# Antibody Fv variants against a YozE SAM-like domain

The target is a YozE SAM-like domain-containing protein from Bacillales.

Target sequence: MLTYKEWLLKFINVDLPIGDIAKEVSVDPNFPNVKDYESIFSYLEGNHTSDSFMRVFEYSYKMYFDSTQK

Starting Fv: VH: EVQLVQSGAEVKKPGESLKISCKGSGYTSTFVKMGWVRQMPGKGLEWMGDIRLYSSKTTYSEKFKVQVTISADKSISTAYLQWSSLKASDTAMYYCAREDRDKRDFVYIPYAYWGQGTLVTVSS VL: DIVMTQTPLSLSVTPGQPASISCRSSQSLENPLFPAQLHWYLQKPGQSPQLLIYKASNRASGVPDRFSGSGSGTDFTLKISRVEAEDVGVYYCSQDFTDTITFGQGTKVEIK

The two are predicted to dock like this:
Amino acid sequence: MLTYKEWLLKFINVDLPIGDIAKEVSVDPNFPNVKDYESIFSYLEGNHTSDSFMRVFEYSYKMYFDSTQK
Amino acid sequence: EVQLVQSGAEVKKPGESLKISCKGSGYTSTFVKMGWVRQMPGKGLEWMGDIRLYSSKTTYSEKFKVQVTISADKSISTAYLQWSSLKASDTAMYYCAREDRDKRDFVYIPYAYWGQGTLVTVSS
Amino acid sequence: DIVMTQTPLSLSVTPGQPASISCRSSQSLENPLFPAQLHWYLQKPGQSPQLLIYKASNRASGVPDRFSGSGSGTDFTLKISRVEAEDVGVYYCSQDFTDTITFGQGTKVEIK
């Protein structure tokens, strides 16, 4: 089962906000490679992540969750 | 249920400092933002800024950026709004507000909860 | 900052009649990933603001179904199908599409 990071990186070449955060995640060696929402959210909050990144994360995580948990 | 309880009304003189608080209860494990909104007598709502409780990351309206300091103590789920030197023009009602998050939806609901307001009166 | 413009600024309504409030933003409040980031609040006399409608059309918890929101892009509408005495107050639209939040000027709703 794909982690959020693995799922997200499939969008790296998409010319939309999801692709922008995929590019940033692809160059972050510390980004959690896990499924758990709370772990990823805590990481992003701990890194003073921008509000725009956080919003894209929240909506894309919902897409990831709906595609992998249903 | 989430509740936001603000500190009591203040009567101050120009030049005095002030720190008011907003304490949340019923808080879940999700991270939240808490914001401050000013309402001058007879006027509309003005967003002043917000803070992410876990990281203490703040965002300010440009109008208020140098006039106030927003801070938090996440161990007691409390946000603060602070002036170093009050002016008569700071006389207003100050509301805190907090977003909600649906655990199943992972997406925020904007200012779902509001404090009761703190009336600050600054006069000679 | 995104400017939010409400019309009318004041509305006097006969009880039981419908009311409609318009909110226009200076730029689009949505994109392909996000629903419209347009919200409606009510401040009843002597009370704190309360959330009515979020993301253009979703009623907040406890809000009666006589309240509905619609619109997209830059043009949004709040409708009250049958105004009741408890609906008096000032209605604000708000956006959080950017990192900063802005409110409309408010629309005061009164009963004739």
């Amino acid at each position: 089962m794909l982690t959020y990071k693995e799922w997200l990186l499939k969008f790296i070449n998409v010319d939309l906000p999801i692709g922008d955060i995929a590019k940033e995640v692809s160059v972050d060696p510390n980004f959690p490679n896990v499924k758990d929402y709370e772990s990823i959210f805590s990481y992003l909050e701990g890194n003073h992540t921008s509000d725009s990144f956080m919003r894209v994360f929240e909506y894309s995580y919902k897409m990831y969750f709906d595609s992998t948990q249903k | 249920e989430v509740q936001l309880v603000q500190s009591g009304a203040e009567v101050k003189k120009p030049g005095e400092s002030l720190k008011i608080s907003c304490k949340g209860s019923g808080y879940t494990s999700t991270f939240v933002k808490m914001g401050w909104v000013r309402q001058m007598p007879g006027k509309g709502l003005e967003w002043m800024g917000d803070i992410r409780l876990y990281s203490s990351k703040t965002t300010y309206s440009e109008k208020f950026k140098v006039q106030v300091t927003i801070s938090a103590d996440k161990s007691i789920s409390t946000a603060y709004l602070q002036w170093s030197s009050l002016k008569a023009s700071d006389t207003a009602m100050y509301y805190c507000a907090r977003e909600d998050r649906d655990k199943r939806d992972f997406v925020y609901i904007p200012y779902a909860y509001w404090g009761q307001g703190t009336l600050v009166t600054v006069s000679s | 900052d995104i400017v939010m413009t409400q019309t009318p600024l004041s509305l006097s309504v006969t009880p039981g009649q419908p009311a409609s409030i318009s909110c226009r933003s200076s730029q689009s409040l949505e994109n392909p990933l996000f629903p419209a980031q347009l919200h409606w609040y009510l401040q009843k006399p002597g009370q704190s603001p309360q959330l009515l409608i979020y993301k253009a059309s979703n009623r907040a918890s406890g809000v009666p179904d006589r309240f509905s929101g619609s619109g997209s892009g830059t043009d949004f509408t709040l409708k009250i199908s049958r105004v009741e005495a408890e609906d008096v107050g000032v209605y604000y639209c708000s956006q959080d599409f950017t990192d900063t939040i802005t409110f409309g000027q408010g629309t005061k709703v009164e009963i004739k």

Every structure and outcome here is a computed prediction, and none has been measured at the bench.

## The CDR1 loops and the target's helices

The first mutant, HC F31R/LC N31H, scores above the starting design and becomes the reference, the best design so far, on which further swaps are made. (HC and LC mark the binder's heavy and light chains, each numbered sequentially.) The starting Fv cannot be placed reliably on the target, so there are no old contacts to compare. HC Arg31 now forms a salt bridge with target Glu38, lies against Phe41 and hydrogen-bonds to Ser42, while LC His31 only grazes target Val56. Arginine plausibly suits a patch with an acid beside an aromatic ring, but this mutant alone cannot divide the credit between the swaps.

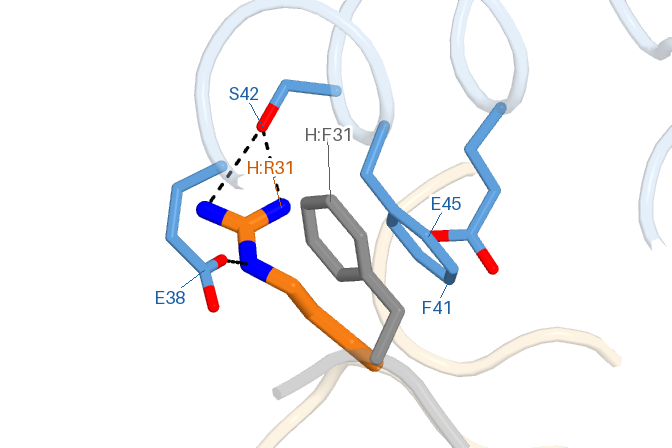
HC F31R with target Glu38, Phe41, Ser42 and Glu45, showing the old side chain in gray, the new one in orange and target residues in blue. Only one of the repeated predictions is pictured each time, with dashes for its possible hydrogen bonds; the text counts only contacts that most of the models share.

LC F34Y scores above the reference and is carried forward. LC Phe34 rests on target Arg55, Val56 and Tyr59. Tyrosine keeps these contacts and adds both packing and a hydrogen bond with target Ser52. The likely benefit comes from the hydroxyl, which can reach a polar neighbor while the ring goes on covering the helix.

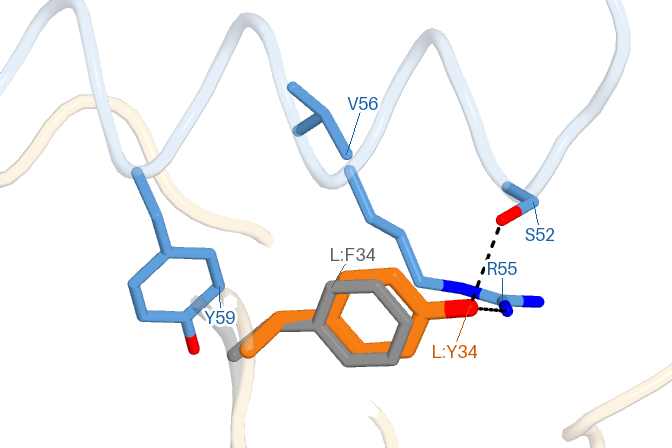
LC F34Y beside target Ser52, Arg55, Val56 and Tyr59.

With HC K57Q/LC Y34L, the design scores far below the reference, and neither swap is kept. HC Lys57 brushes target His48 and Thr49, whereas glutamine settles against His48. LC Leu34 still meets target Arg55, Val56 and Tyr59 but loses Ser52. Nearby, LC Leu33 comes away from target Pro17 and Ile21, and in the other chain HC Lys33 ends up near the like charge of target Arg55. Losing the tyrosine's ring and hydroxyl is a reasonable suspect, though the HC swap may share the blame.

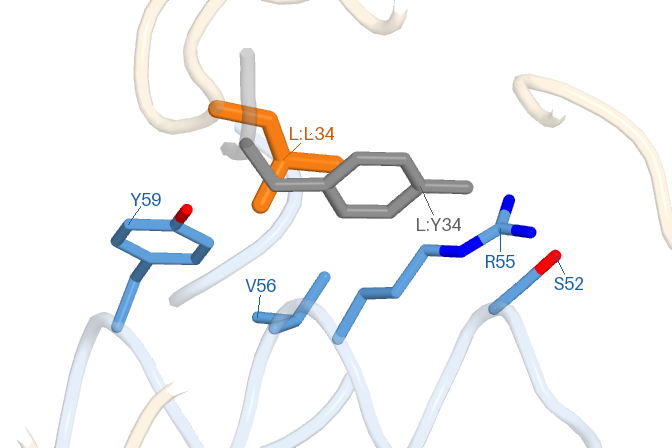
LC Y34L with target Ser52, Arg55, Val56 and Tyr59.

## Around target Arg55, Lys62 and Pro17

LC D96E scores below the reference, so aspartate stays. Both residues hydrogen-bond to target Arg55 through their backbone, and the differences appear elsewhere. HC Arg101 loses its hydrogen bond to target Tyr37, and HC Tyr54 leaves target Ser42. HC Arg31 trades its packing on target Glu38 for contact with Ser42 and a salt bridge to Glu45. Since the charge is unchanged, the extra methylene may be altering how the Fv sits.

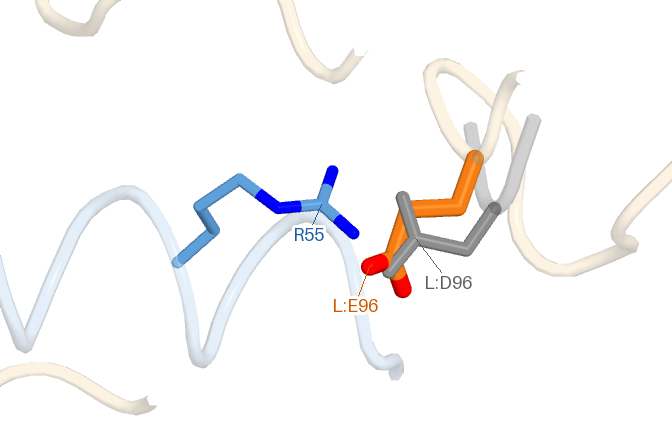
LC D96E next to target Arg55.

The HC D105N mutant scores above the reference and takes its place. HC Asp105 lies against target Lys62 and forms a salt bridge with it. Asparagine gives this up and makes only glancing contact with target Tyr37, while the neighboring HC Arg104 comes to rest on target Phe65. One reading is that releasing Lys62 lets CDR-H3 settle into a better arrangement. A salt bridge in a model is therefore not always worth preserving.

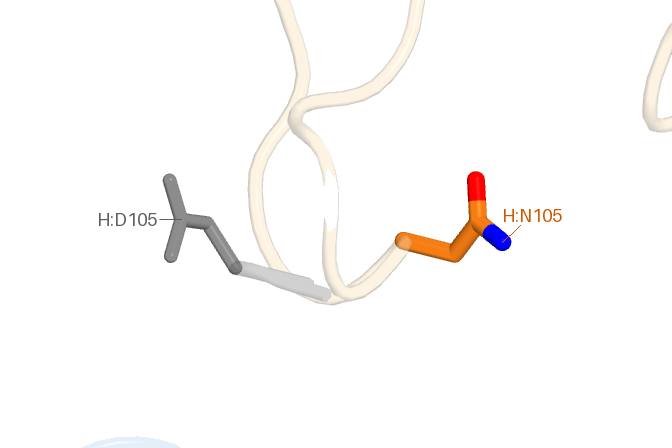
HC D105N, with the old binder laid onto the new pose and no target residue close enough to be drawn.

LC H31D lands far below the reference and is dropped. LC His31 lightly touches target Ser52 and Val56, whereas aspartate grazes Pro17. LC Pro32 and Leu33 both lose their packing on that target proline, although Leu33 picks up target Tyr59. A carboxylate here seems to disturb the loop's fit over a nonpolar patch, so even a residue with faint contacts may matter through its neighbors.

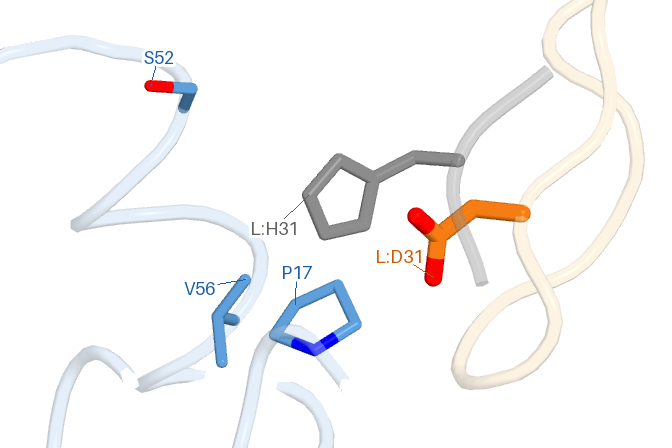
LC H31D among target Pro17, Ser52 and Val56.

## CDR-H3 and the surface from target Glu58 to Phe65

HC V107K scores below the reference, which keeps its valine. HC Val107 sits against target Glu58 and Tyr59. Lysine stays on Glu58 and adds a backbone hydrogen bond to it, but loses Tyr59 and forms no salt bridge. The existing bridge from HC Arg101 to target Glu58 disappears, as does the contact of HC Arg104 with target Phe65. Adding a positive charge near an acid that already has a partner appears to cost more than it brings.

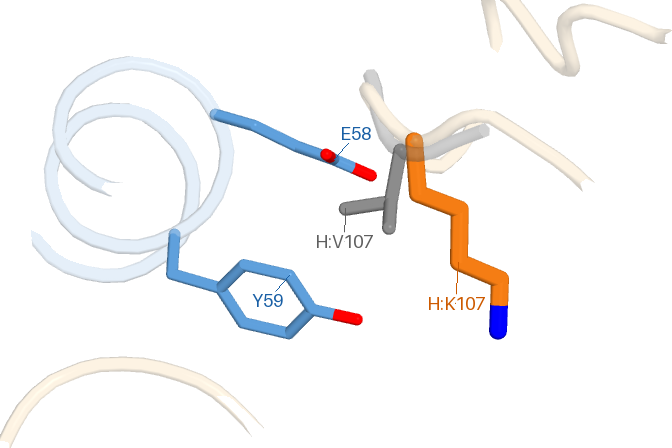
HC V107K with target Glu58 and Tyr59.

Together, HC N105M/Y108Q score below the reference and are set aside. Methionine replaces the asparagine's light touch on target Tyr37 with packing on Lys62, and HC Arg104 leaves target Phe65. HC Gln108 keeps the backbone hydrogen bond to target Glu58 but lacks the tyrosine's contact with Arg55. Either swap could be responsible. With both aspartate and methionine at HC 105, engaging Lys62 coincides with Arg104 being off Phe65, which suggests that the two contacts compete.

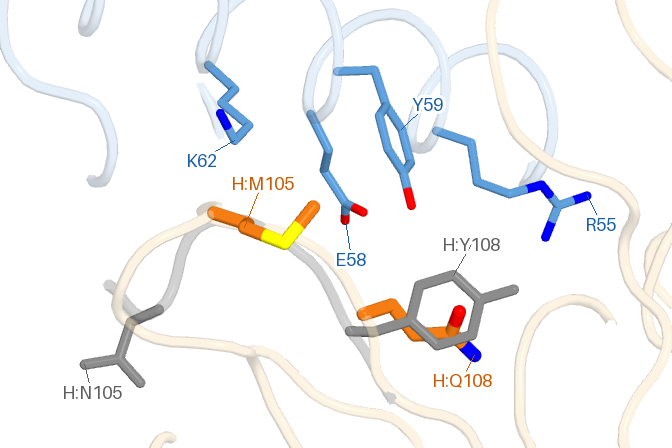
HC N105M/Y108Q with target Arg55, Glu58, Tyr59 and Lys62.

HC R31L/V107P puts the design far below the reference, and both swaps are discarded. HC Arg31 lies along target Tyr37, Glu38 and Phe41, pairing its charge with Glu38. Leucine reaches Phe41 and Ser42 and cannot form that bridge. HC Pro107 retains the valine's contacts with target Glu58 and Tyr59, yet HC Arg101 loses its bond to target Tyr37 and HC Arg104 its hold on target Phe65. The missing charge, proline's restriction of the loop backbone, or both could explain the fall.

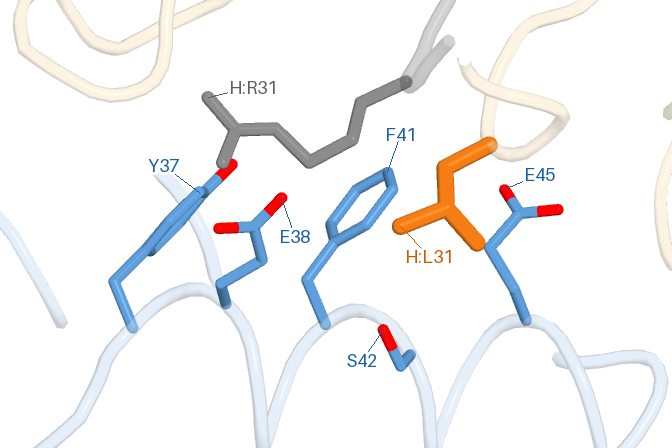
HC R31L with target Tyr37, Glu38, Phe41, Ser42 and Glu45.

HC F106L scores about level with the reference, which stays as it is. HC Phe106 nestles among target Tyr37, Tyr61, Lys62 and Phe65, with a backbone hydrogen bond to Tyr37. Leucine preserves that bond and the packing on both tyrosines but no longer reaches Lys62 or Phe65, and HC Arg104 comes near the like charge of Lys62. A smaller hydrophobic side chain is apparently enough here.

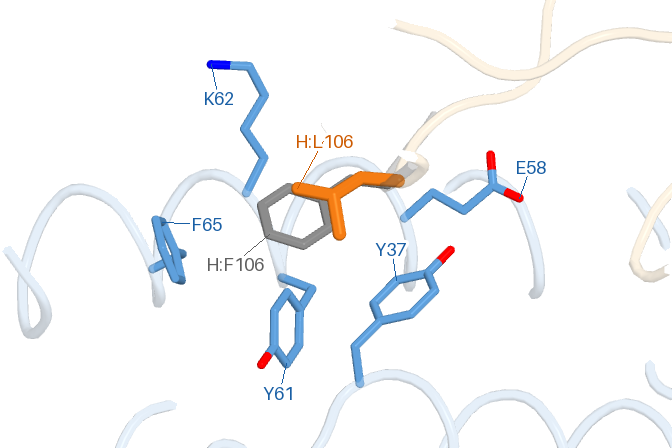
HC F106L amid target Tyr37, Glu58, Tyr61, Lys62 and Phe65.

The swap LC K55L scores below the reference and is not retained. LC Lys55, in CDR-L2, hydrogen-bonds to target Tyr59, which leucine merely skims. CDR-H3 also responds: HC Tyr108 gains packing on target Phe41 and Glu58, but HC Phe106 loses its backbone bond to target Tyr37. The position seems to favor a long side chain that can donate a hydrogen bond.

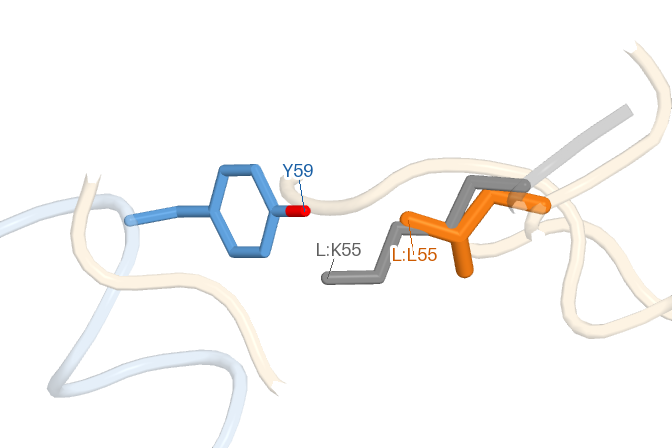
LC K55L beside target Tyr59.

HC F106Y comes in below the reference, so phenylalanine remains. Tyrosine keeps the backbone bond to target Tyr37 and the packing on Tyr37, Tyr61 and Phe65, but loses Lys62. HC Arg104 also parts from target Phe65, while HC Tyr108 gains a hydrogen bond to target Arg55. Leucine at this position loses Lys62 without a clear penalty, so that loss is an unlikely explanation by itself. More plausibly, the added hydroxyl fits poorly in this aromatic cluster and unsettles the loop.

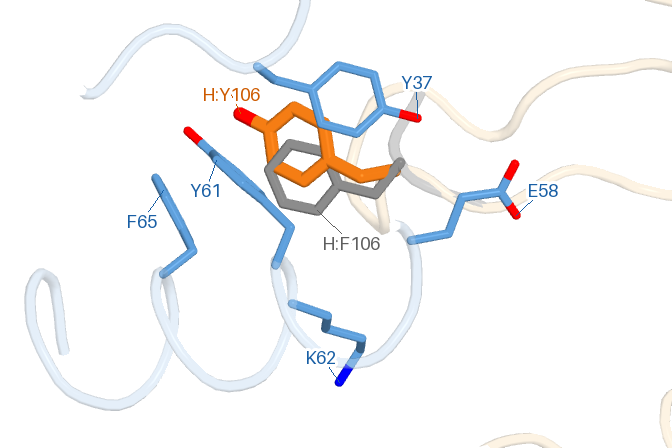
HC F106Y with target Tyr37, Glu58, Tyr61, Lys62 and Phe65.

## The light-chain loops and CDR-H2

LC D96F scores far below the reference and is left behind. The backbone hydrogen bond to target Arg55 survives, so the direct contact does not explain the result. The losses are in the other chain: HC Arg31 and Ser55 stop packing on target Glu38 and Glu45, respectively, and HC Arg101 loses its bond to target Tyr37. Glutamate and phenylalanine are both larger than aspartate, which suggests that a short side chain here helps seat the two chains on the target.

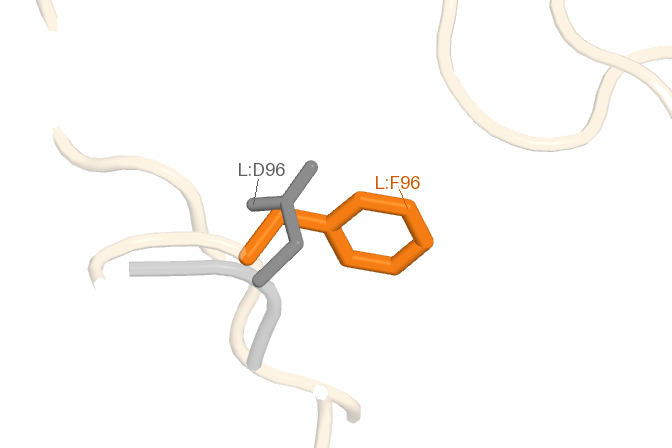
LC D96F, with no target residue near enough to be drawn.

LC H31N, which restores the starting residue, scores below the reference, and histidine is kept. Asparagine leaves target Ser52 and Val56 to lie against Pro17, while LC Leu33 loses its own contact with that proline. HC Arg31 and Arg101 also loosen their hold on target Glu38 and Tyr37. This mutant isolates one of the first pair of swaps and shows that histidine contributes in the present background, perhaps by leaving Pro17 to its nonpolar neighbors.

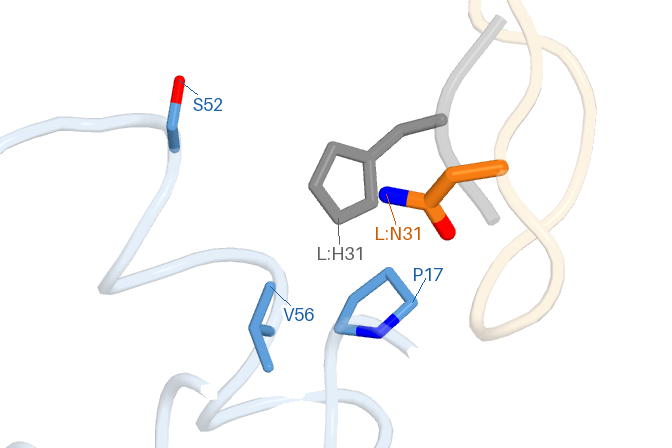
LC H31N with target Pro17, Ser52 and Val56.

The pair HC Y54F/LC H31F falls far below the reference and is not adopted. Without its hydroxyl, HC residue 54 shifts from target Ser42 to Glu45, and HC Ser55 loses its packing on Glu45. LC Phe31 moves from the histidine's place by target Ser52 and Val56 onto Pro17. Like charges also draw together, HC Lys33 with target Arg55 and HC Asp50 with target Asp51. The effects of the swaps cannot be separated, although the drift toward Pro17 recurs with every replacement of LC His31.

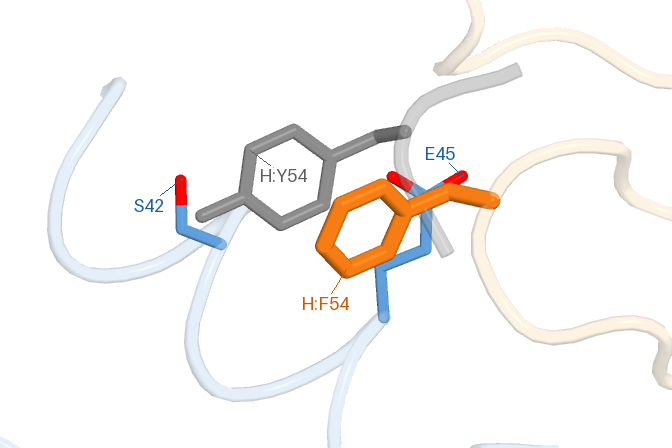
HC Y54F with target Ser42 and Glu45.

LC P35V/T98Y scores far below the reference, which is left unchanged. LC Pro35 rests on target Tyr59, whereas valine hardly reaches it. LC Thr98 is in faint contact with target Asp51 and Arg55, and tyrosine there makes a backbone hydrogen bond to Arg55. Meanwhile LC Tyr34 loses its bond to target Ser52, and HC Arg104 and Val107 come off target Phe65 and Glu58. Proline may hold CDR-L1 in a shape that positions Tyr34, but the bulk of the new tyrosine could also be at fault.

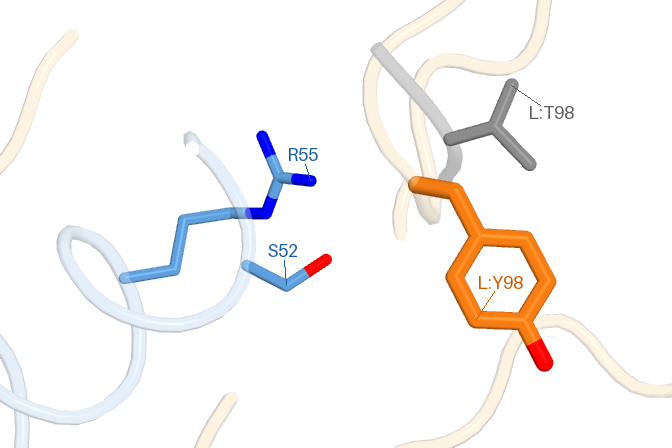
LC T98Y with target Ser52 and Arg55.

## The whole interface

The best design carries HC F31R/D105N and LC N31H/F34Y. It scores far above the starting Fv, and its interface is predicted with moderate confidence.

Final Fv: VH: EVQLVQSGAEVKKPGESLKISCKGSGYTSTRVKMGWVRQMPGKGLEWMGDIRLYSSKTTYSEKFKVQVTISADKSISTAYLQWSSLKASDTAMYYCAREDRDKRNFVYIPYAYWGQGTLVTVSS VL: DIVMTQTPLSLSVTPGQPASISCRSSQSLEHPLYPAQLHWYLQKPGQSPQLLIYKASNRASGVPDRFSGSGSGTDFTLKISRVEAEDVGVYYCSQDFTDTITFGQGTKVEIK

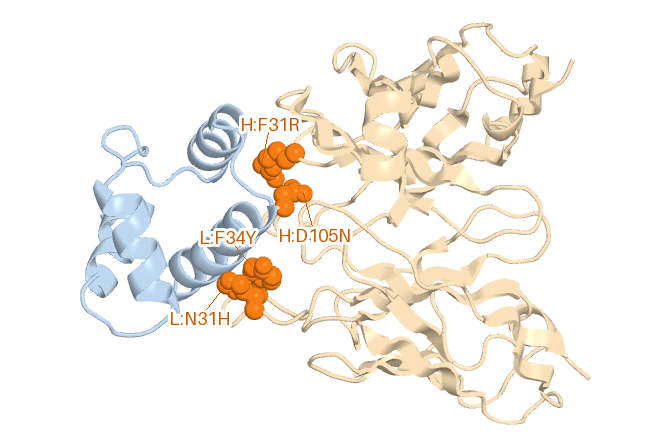
The whole final complex, with the target in pale blue, the binder in pale orange and the side chains that differ from the start as orange spheres.

On the heavy chain, the predictions favor positive side chains facing the target's acids. HC Arg31 pairs with target Glu38, HC Lys33 with Asp51, HC Arg52 with Glu45 and Asp51, and HC Arg101 with Glu58, although no mutant tests any of these alone. Against the target's aromatic residues, they favor phenylalanine or leucine at HC 106 and valine at HC 107, with a neutral asparagine at HC 105 that appears to let HC Arg104 lie on target Phe65.

On the light chain, they favor tyrosine at LC 34, covering target Arg55, Val56 and Tyr59 while bonding to Ser52. Histidine is preferred at LC 31, with the nonpolar LC Pro32 and Leu33 on target Pro17. LC 55 does better with a lysine that bonds to target Tyr59, and LC 96 with a short aspartate.

The predictions argue against extra bulk at LC 96, a hydroxyl on the ring at HC 106, lysine at HC 107, leucine at LC 55 and swaps that turn LC 31 toward target Pro17. A swap can keep its own contacts and still weaken the modelled interface, so the favored choices are those that also leave the surrounding loops well seated.